Engineer: The target is a helix-turn-helix domain-containing protein from Eubacteriales: MYYDAIETGRRIQKLRKGKGLTQEQLASLLKVTDRHIRSVESGERNASIDLLVSLSDIFNVSLDYLILGKQTRKQMKEEIHAMLENLSAMVERL

The starting nanobody, numbered sequentially, is: EVQLQESGGGLVQAGGSLRLSCAASGSTVEIVNSGWYRQAPGKQREVVAVITSRGRELYVDSVKGRFTISRDNAKNTVYLQMNSLKPEDTAVYYCNVDLSNNAGQQEWGKGTLVTVSS

In silico complex, binder last:
Amino acid sequence: MYYDAIETGRRIQKLRKGKGLTQEQLASLLKVTDRHIRSVESGERNASIDLLVSLSDIFNVSLDYLILGKQTRKQMKEEIHAMLENLSAMVERL
Amino acid sequence: EVQLQESGGGLVQAGGSLRLSCAASGSTVEIVNSGWYRQAPGKQREVVAVITSRGRELYVDSVKGRFTISRDNAKNTVYLQMNSLKPEDTAVYYCNVDLSNNAGQQEWGKGTLVTVSS
Repeated sequence: MYYDAIETGRRIQKLRKGKGLTQEQLASLLKVTDRHIRSVESGERNASIDLLVSLSDIFNVSLDYLILGKQTRKQMKEEIHAMLENLSAMVERL
Repeated sequence: EVQLQESGGGLVQAGGSLRLSCAASGSTVEIVNSGWYRQAPGKQREVVAVITSRGRELYVDSVKGRFTISRDNAKNTVYLQMNSLKPEDTAVYYCNVDLSNNAGQQEWGKGTLVTVSS
């Protein structure tokens, strides 16, 4: 299994949007171009190790999460619970 | 519940300095990342500076060399020292904090107005 640039880019985009940052603002903080951030988020380019370390630090997430999507057991439970609540709400509307 | 109290805003002449403070209270949860954002009238909110849990300071180009972000962990307080202020720095300044290692949990302050006159 190799580095999945599309999935890593999606995780980066989610974290950026969670902070209310535009691609331009994140690029300014990291001293890269907004085009570079866009290319990494789309999966067109692989994120460099330096970029991944900086993103891990800025968003306070592990490199295992950014690169592999690995979550702690606690994080997994929280996501499953949120999915169950959303599904329950959808059922109530039927 | 963590509550954020911003202070230090006001009216200052161009070239002047202000120090903003953002104090967190109400919880034993550790602040891990902190940042200052600003919103000028009619514009979208923009990041100004970030300080990470590891102490890395990041600035946008428009404020680099003039603003300094810092943190006092003993006081649960984040600061923004703003020097060489320009009329273009006029905005409402908001602090933002991440709590513990949960990237989805963050708090925003109510904002403090900074006005820089020419």

All structures and binding effects here come from computation, not measurement.

The first mutant is N33G/L58F/Y59F/N96Y. Asn33 hydrogen-bonds to the backbone of target Asp57 and Ile58, Leu58 rests against target Ile58, Tyr59's backbone bonds to target Lys31, and Asn96 bonds to target Lys19.

Analyst: This is predicted to be strongly deleterious. No reliable bound arrangement emerges. Losing the asparagines' hydrogen bonds may matter, but no single edit can be blamed.

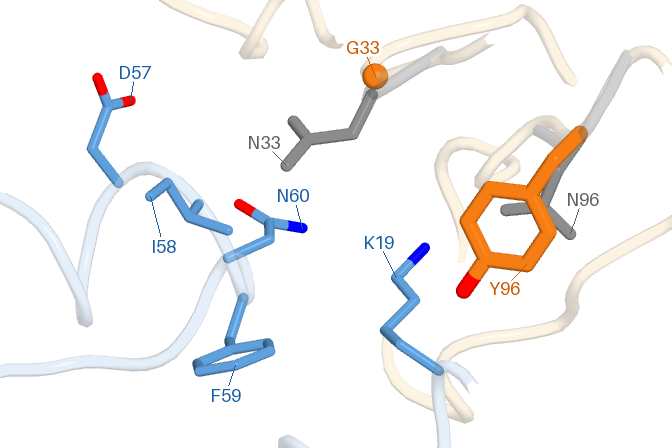
N33G/N96Y overlaid on the earlier pose near target Lys19, Asp57 and Ile58, with old side chains gray, new ones orange and target residues blue. In every panel, a dashed line is a polar contact in that particular model; some don't hold up in repeat predictions, and the text doesn't count them.

Engineer: With the start still our reference, what about V29S/V32T/T52S/R56T? Val29 has no lasting contact, Val32 grazes target Asn60, and Thr52 and Arg56 hydrogen-bond to target Asp57 and Ser54, respectively.

Analyst: It is predicted to impair binding. Ser52 keeps its bond and Thr32 settles against target Asn60, while Thr56 bonds to target Asp57 instead. Losing arginine's reach and charge near that aspartate may be the cost.

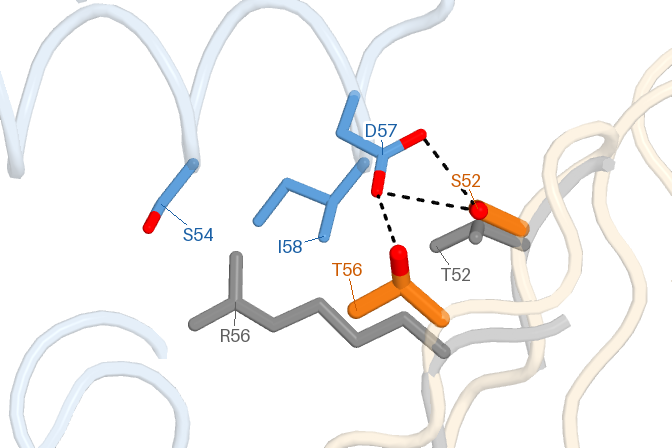
T52S/R56T beside target Ser54 and Asp57.

Engineer: And V32T/D98E/A103P? Besides Val32's light contact, Asp98 forms a salt bridge with target Lys19, and Ala103 brushes target Phe59 and Val61.

Analyst: The predicted effect is neutral. Glu98 loses the bridge, Pro103 skims target Lys74, and the binder's Gln106 now leans on target Lys19. The bridge seems dispensable.

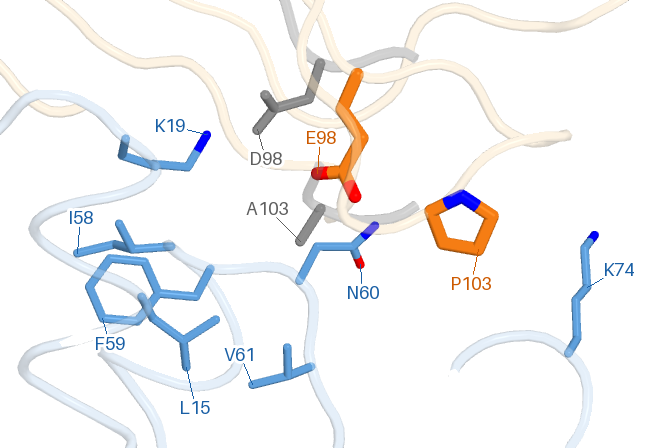
D98E/A103P near target Lys19, Phe59 and Lys74.

Engineer: N33L/L58V replaces the asparagine bonded to the target backbone and shortens the leucine against target Ile58.

Analyst: Binding is predicted to stay about level, though the pose shifts. Leu33 meets target Lys19, Ile58 and Phe59, and Val58 moves to target Gln25 and Leu29. New nonpolar contact may offset the lost hydrogen bonds.

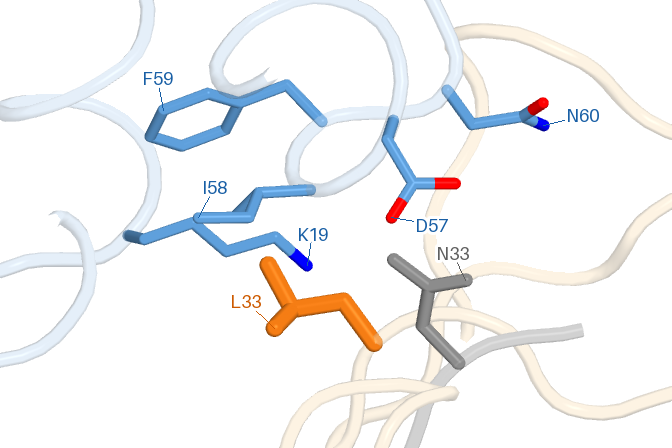
N33L among target Lys19, Ile58 and Phe59.

Engineer: Next is R54M/R56L/S100T. Arg54 grazes target Asp57, Arg56 bonds to target Ser54, and Ser100 has no regular partner.

Analyst: These edits are predicted to be deleterious. Met54 lies against target Asp57, and Leu56 only brushes it, losing the hydrogen bond. Nonpolar chains probably suit this acidic spot less than arginines do.

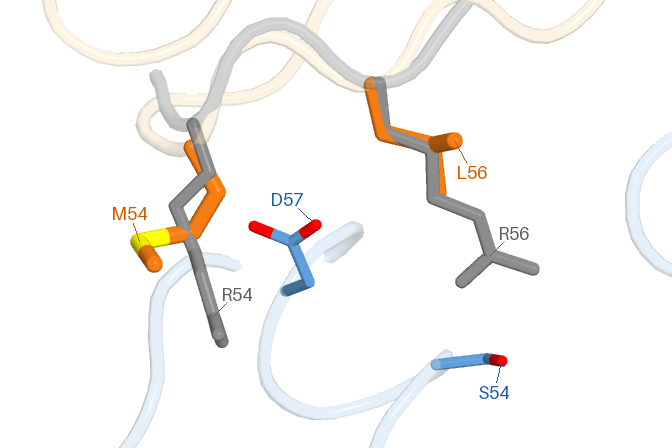
R54M/R56L near target Ser54 and Asp57.

Engineer: How about L58Y/D98G/N101D/A103P? Leu58 contacts target Ile58, Asp98 pairs with target Lys19, and Asn101 and Ala103 skim the target's Phe59–Val61 stretch.

Analyst: Weaker binding is predicted. Tyr58 spans target Leu29 and Ile58, but Asp101 and Pro103 hardly engage. The salt bridge goes, as do hydrogen bonds from the binder's Asn33, Arg56 and Gln106, which may outweigh the extra packing.

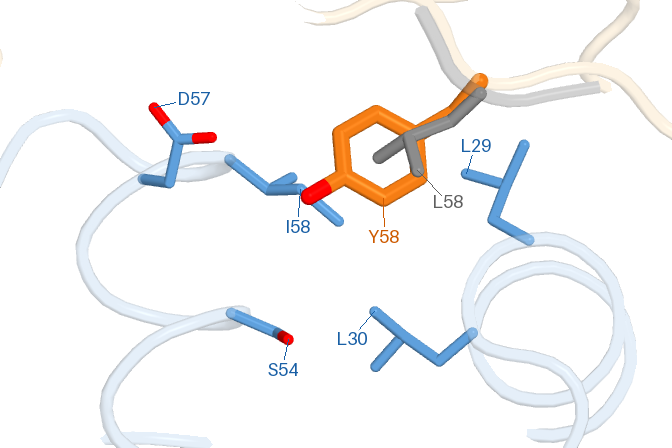
L58Y near target Leu29 and Ile58.

Engineer: In S53R/L58I/Q106L, Ser53 starts out grazing target Asn60, Leu58 lies on target Ile58, and Gln106 bonds to the backbone of target Gly18.

Analyst: The combination is predicted to impair binding. Arg53 bonds to target Asn60 and the binder's Ile58 adds contact with target Leu29, but Leu106 disengages. Leucine cannot replace glutamine's hydrogen bond, a possible cause.

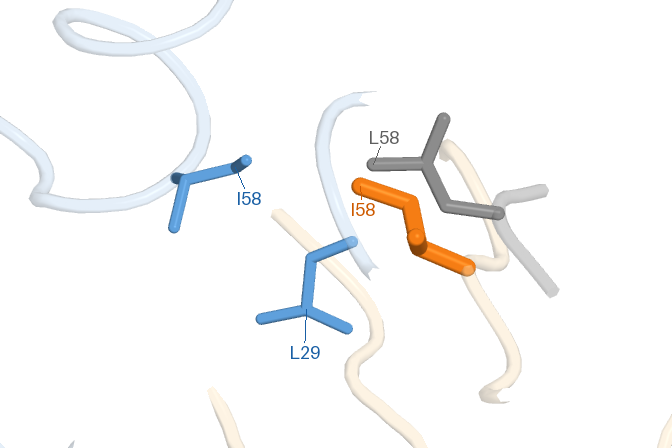
L58I beside target Leu29 and Ile58.

Engineer: What of L58Y/G104F? Leu58 touches target Ile58, while Gly104 has no stable contact.

Analyst: This pair is predicted to improve binding and becomes the reference. Tyr58 covers target Leu29 and Ile58 and hydrogen-bonds to target Asp57. Phe104 reaches target Leu15, Tyr65 and Glu79. The rings probably bury enough surface to outweigh Arg56's lost bond, though their shares cannot be separated.

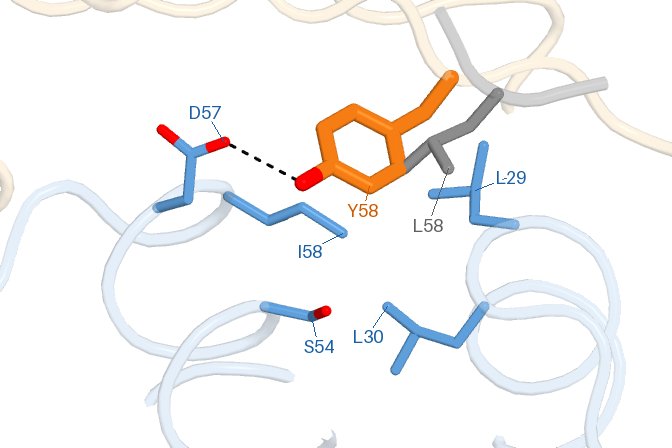
L58Y with target Leu29, Asp57 and Ile58.

Engineer: On that background comes S53R/S100G/A103P. Neither serine holds a contact, and Ala103 skims target Phe59, Asn60 and Val61.

Analyst: It is predicted to be beneficial, so these edits carry forward. Gly100's backbone bonds to target Asn60, which Arg53 grazes, and Pro103 nestles against target Leu15 and Val61. The binder's Arg54 gains a salt bridge to target Asp57. Proline brought no overall gain in earlier mutants, so it may need Gly100's flexibility or neighboring Phe104.

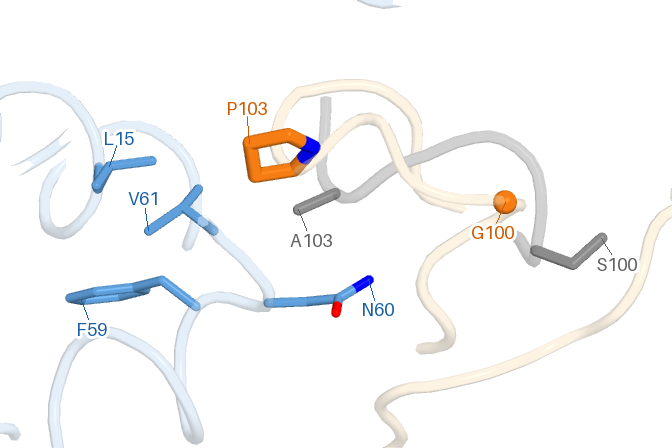
S100G/A103P near target Leu15, Asn60 and Val61.

Engineer: Then T52S/Y58W/Y59F? Thr52 and Tyr58 both bond to target Asp57, and Tyr59's backbone bonds to target Lys31.

Analyst: The prediction is deleterious. Ser52 keeps its bond, but Trp58 and Phe59 lose theirs, and the binder's Val47 and Val60 give up contacts along target Gln25 to Leu29. Tryptophan lacks the hydroxyl, and its bulk may displace that edge.

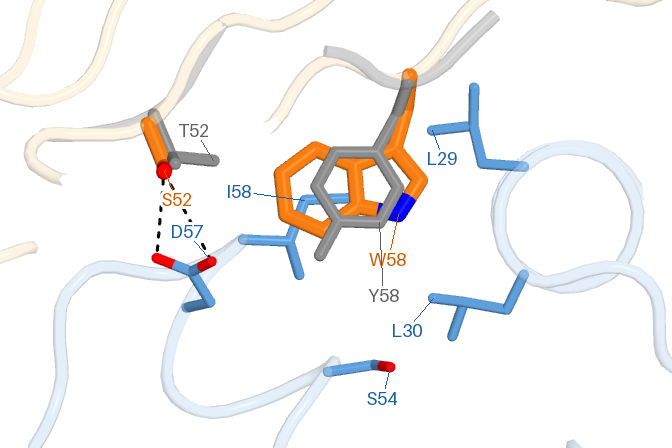
T52S/Y58W near target Leu29, Asp57 and Ile58.

Engineer: Consider T52V/R53K/Y59D/N101D. Thr52 and Tyr59 have those same bonds, Arg53 grazes target Asn60, and Asn101 lightly meets target Asn60, Lys74, Gln75 and Glu78.

Analyst: That is predicted to be neutral. Asp59 and Asp101 form salt bridges with target Lys31 and Lys74, respectively, while Val52 loses its hydrogen bond and Lys53 disengages. Gains and losses may cancel.

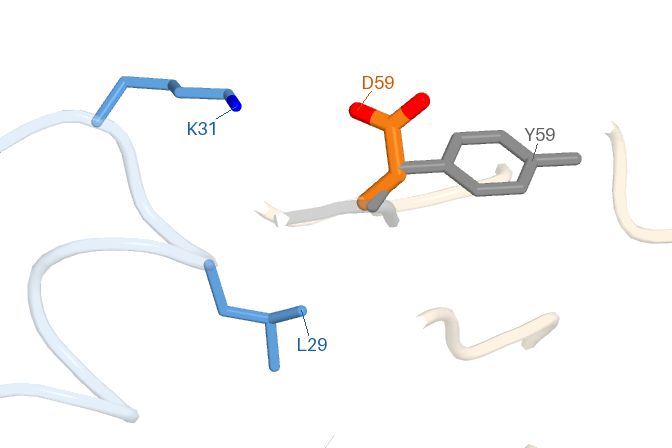
Y59D beside target Leu29 and Lys31.

Engineer: What happens with T28N/S34M/D98G/N101D? Thr28 and Ser34 have no lasting contacts, Asp98 bridges to target Lys19, and Asn101 is loosely engaged.

Analyst: Binding is predicted to improve, making this the reference. Asp101 pairs with target Lys74 and bonds through its backbone to target Glu78, despite their like charges. Gly98 gives up its bridge, and Asn28 and Met34 stay off the target. D98G and N101D also appeared in a deleterious mutant, so any benefit likely depends on the surrounding loop.

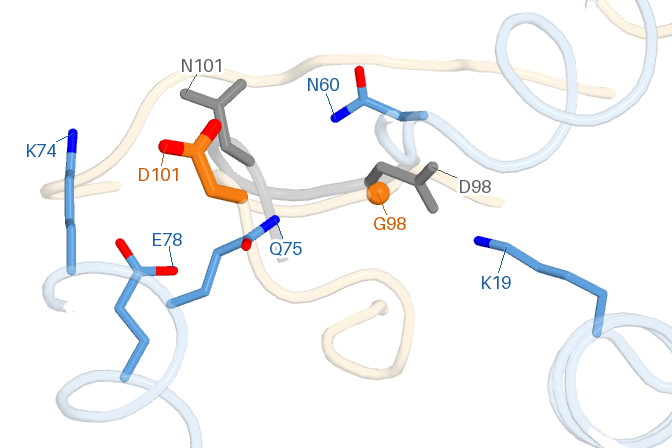
D98G/N101D near target Lys19, Lys74 and Glu78.

Engineer: Now N33R/G98R/G100P/N102E. Asn33 holds the target backbone, Gly98 brushes target Lys19, and the backbones of Gly100 and Asn102 bond to target Asn60 and Glu78, respectively.

Analyst: It is predicted to impair binding severely, and no dependable complex is modelled. Arginines near target Lys19 and glutamate near target Glu78 could be repelled, and proline restricts the backbone and removes its hydrogen-bond donor.

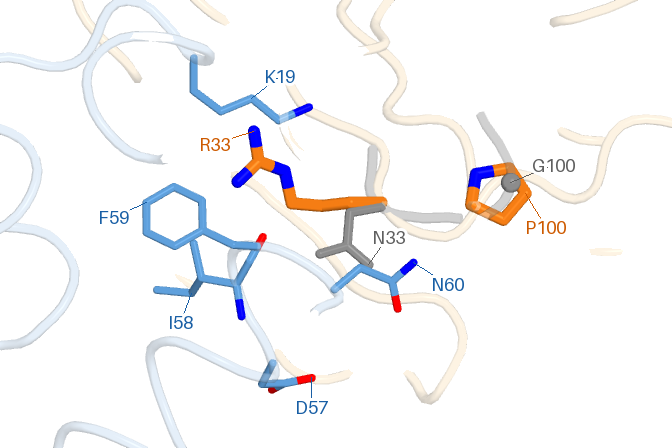
N33R/G100P overlaid on the earlier pose near target Lys19, Asp57 and Asn60.

Engineer: And V32A/R53Q/N102K? Val32 rests on target Asn60, Arg53 now bonds to it, and Asn102 bonds to and lies against target Glu78.

Analyst: The predicted effect is strongly deleterious. Ala32 and Gln53 only graze target Asn60. Lys102 touches target Glu78 without a salt bridge or the backbone bond, and the binder's Gln106 loses a bond to target Lys19. Loosening several sites together may explain the drop.

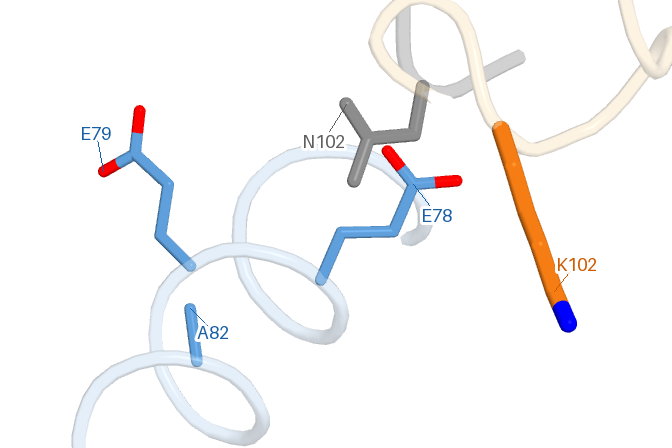
N102K near target Glu78, Glu79 and Ala82.

Engineer: What about R54A/N96Q/G100K/D101Q? Arg54 skims target Asp57, Asn96 skims target Lys19, Gly100 bonds to target Asn60, and Asp101 holds target Lys74 and Glu78.

Analyst: This is predicted to impair binding. Gln96 bonds to target Lys19's backbone, but Ala54 and Lys100 make no contact, and Gln101 merely rests on target Glu78. Without its salt bridge and backbone bonds, CDR3 probably sits less securely.

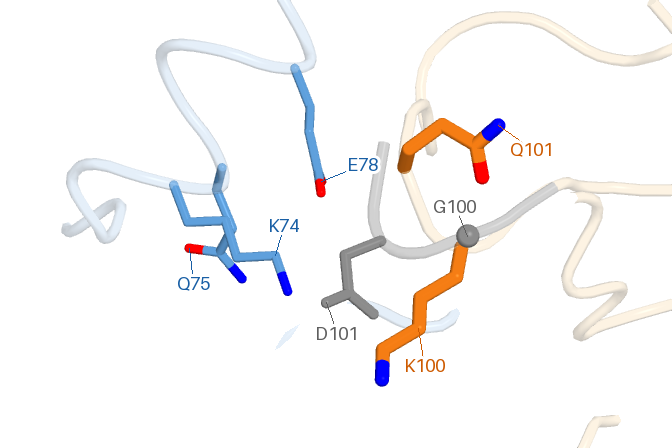
G100K/D101Q near target Lys74, Gln75 and Glu78.

Engineer: Take N96Y/P103Y/Q106W. Asn96 brushes target Lys19, Pro103 sits against target Leu15 and Val61, and Gln106 bonds to target Gly18 and Lys19.

Analyst: The set is predicted to be deleterious. Tyr103 bonds to target Ser62 and Gln75 but leaves target Leu15. Tyr96 disengages, and Trp106 leans on target Lys19 without hydrogen bonding. The new contacts apparently cannot replace proline's fit and glutamine's bonds.

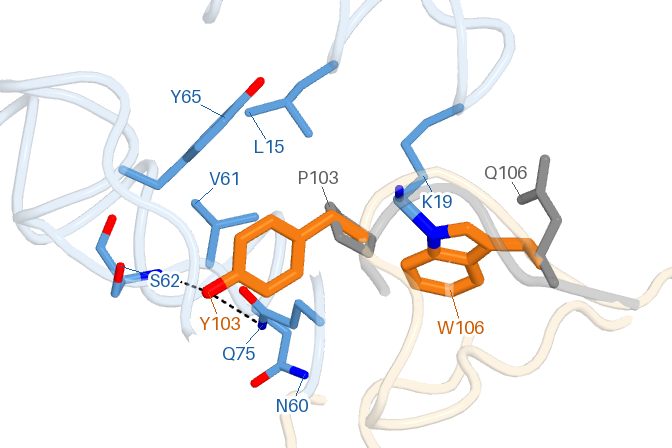
P103Y/Q106W near target Leu15, Lys19, Ser62 and Gln75.

Engineer: How does N33D/T52S/Q106T fare? Asn33 bonds to the target backbone, Thr52 to target Asp57, and Gln106 to target Gly18 and Lys19.

Analyst: Little change in binding is predicted. Asp33 trades its bonds for a salt bridge with target Lys19, perhaps compensating for Thr106, which only rests against that lysine. Ser52 retains its bond.

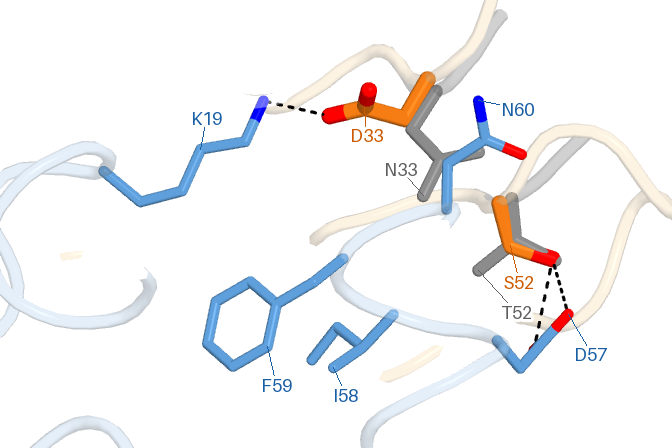
N33D/T52S near target Lys19 and Asp57.

Engineer: Which design comes out best?

Analyst: The reference carrying T28N/S34M/S53R/L58Y/D98G/S100G/N101D/A103P/G104F, predicted to bind far better than the start: EVQLQESGGGLVQAGGSLRLSCAASGSNVEIVNMGWYRQAPGKQREVVAVITRRGREYYVDSVKGRFTISRDNAKNTVYLQMNSLKPEDTAVYYCNVGLGDNPFQQEWGKGTLVTVSS

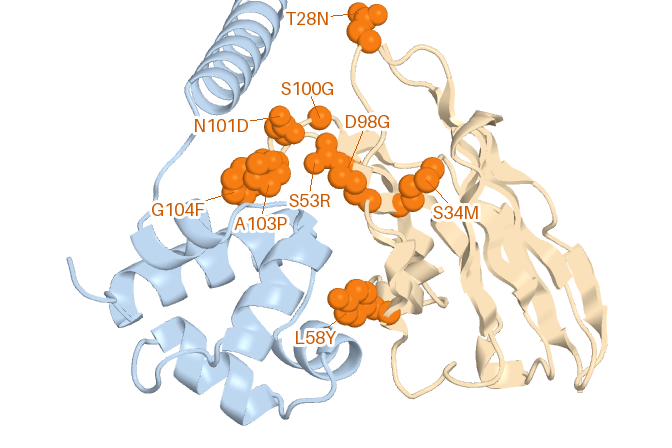
The final complex, target pale blue and binder pale orange, with changed side chains as orange spheres.

Engineer: So what does this target want?

Analyst: The predictions favor nonpolar cover bordered by hydrogen bonds, although the edits always came in groups. The binder's Tyr58 covers target Leu29, Leu30 and Ile58 while bonding to target Asp57, and Pro103 and Phe104 cover the patch around target Leu15. Framework Tyr37, Val47 and Val60 line target Leu21 through Leu29, and the binder's Asp61 pairs with target Lys31.

They also favor a small hydroxyl side chain at binder position 52 for target Asp57, Val32, Arg53 and flexible Gly100 around target Asn60, and acidic Asp101 for target Lys74. The binder's Asn33, Asn102 and Gln106 supply further hydrogen bonds, while Asp98's bridge is expendable.

They disfavor combinations that strip CDR2's arginines, put tryptophan at binder position 58, crowd CDR3 with bulky side chains, or remove hydrogen bonds without adequate compensation.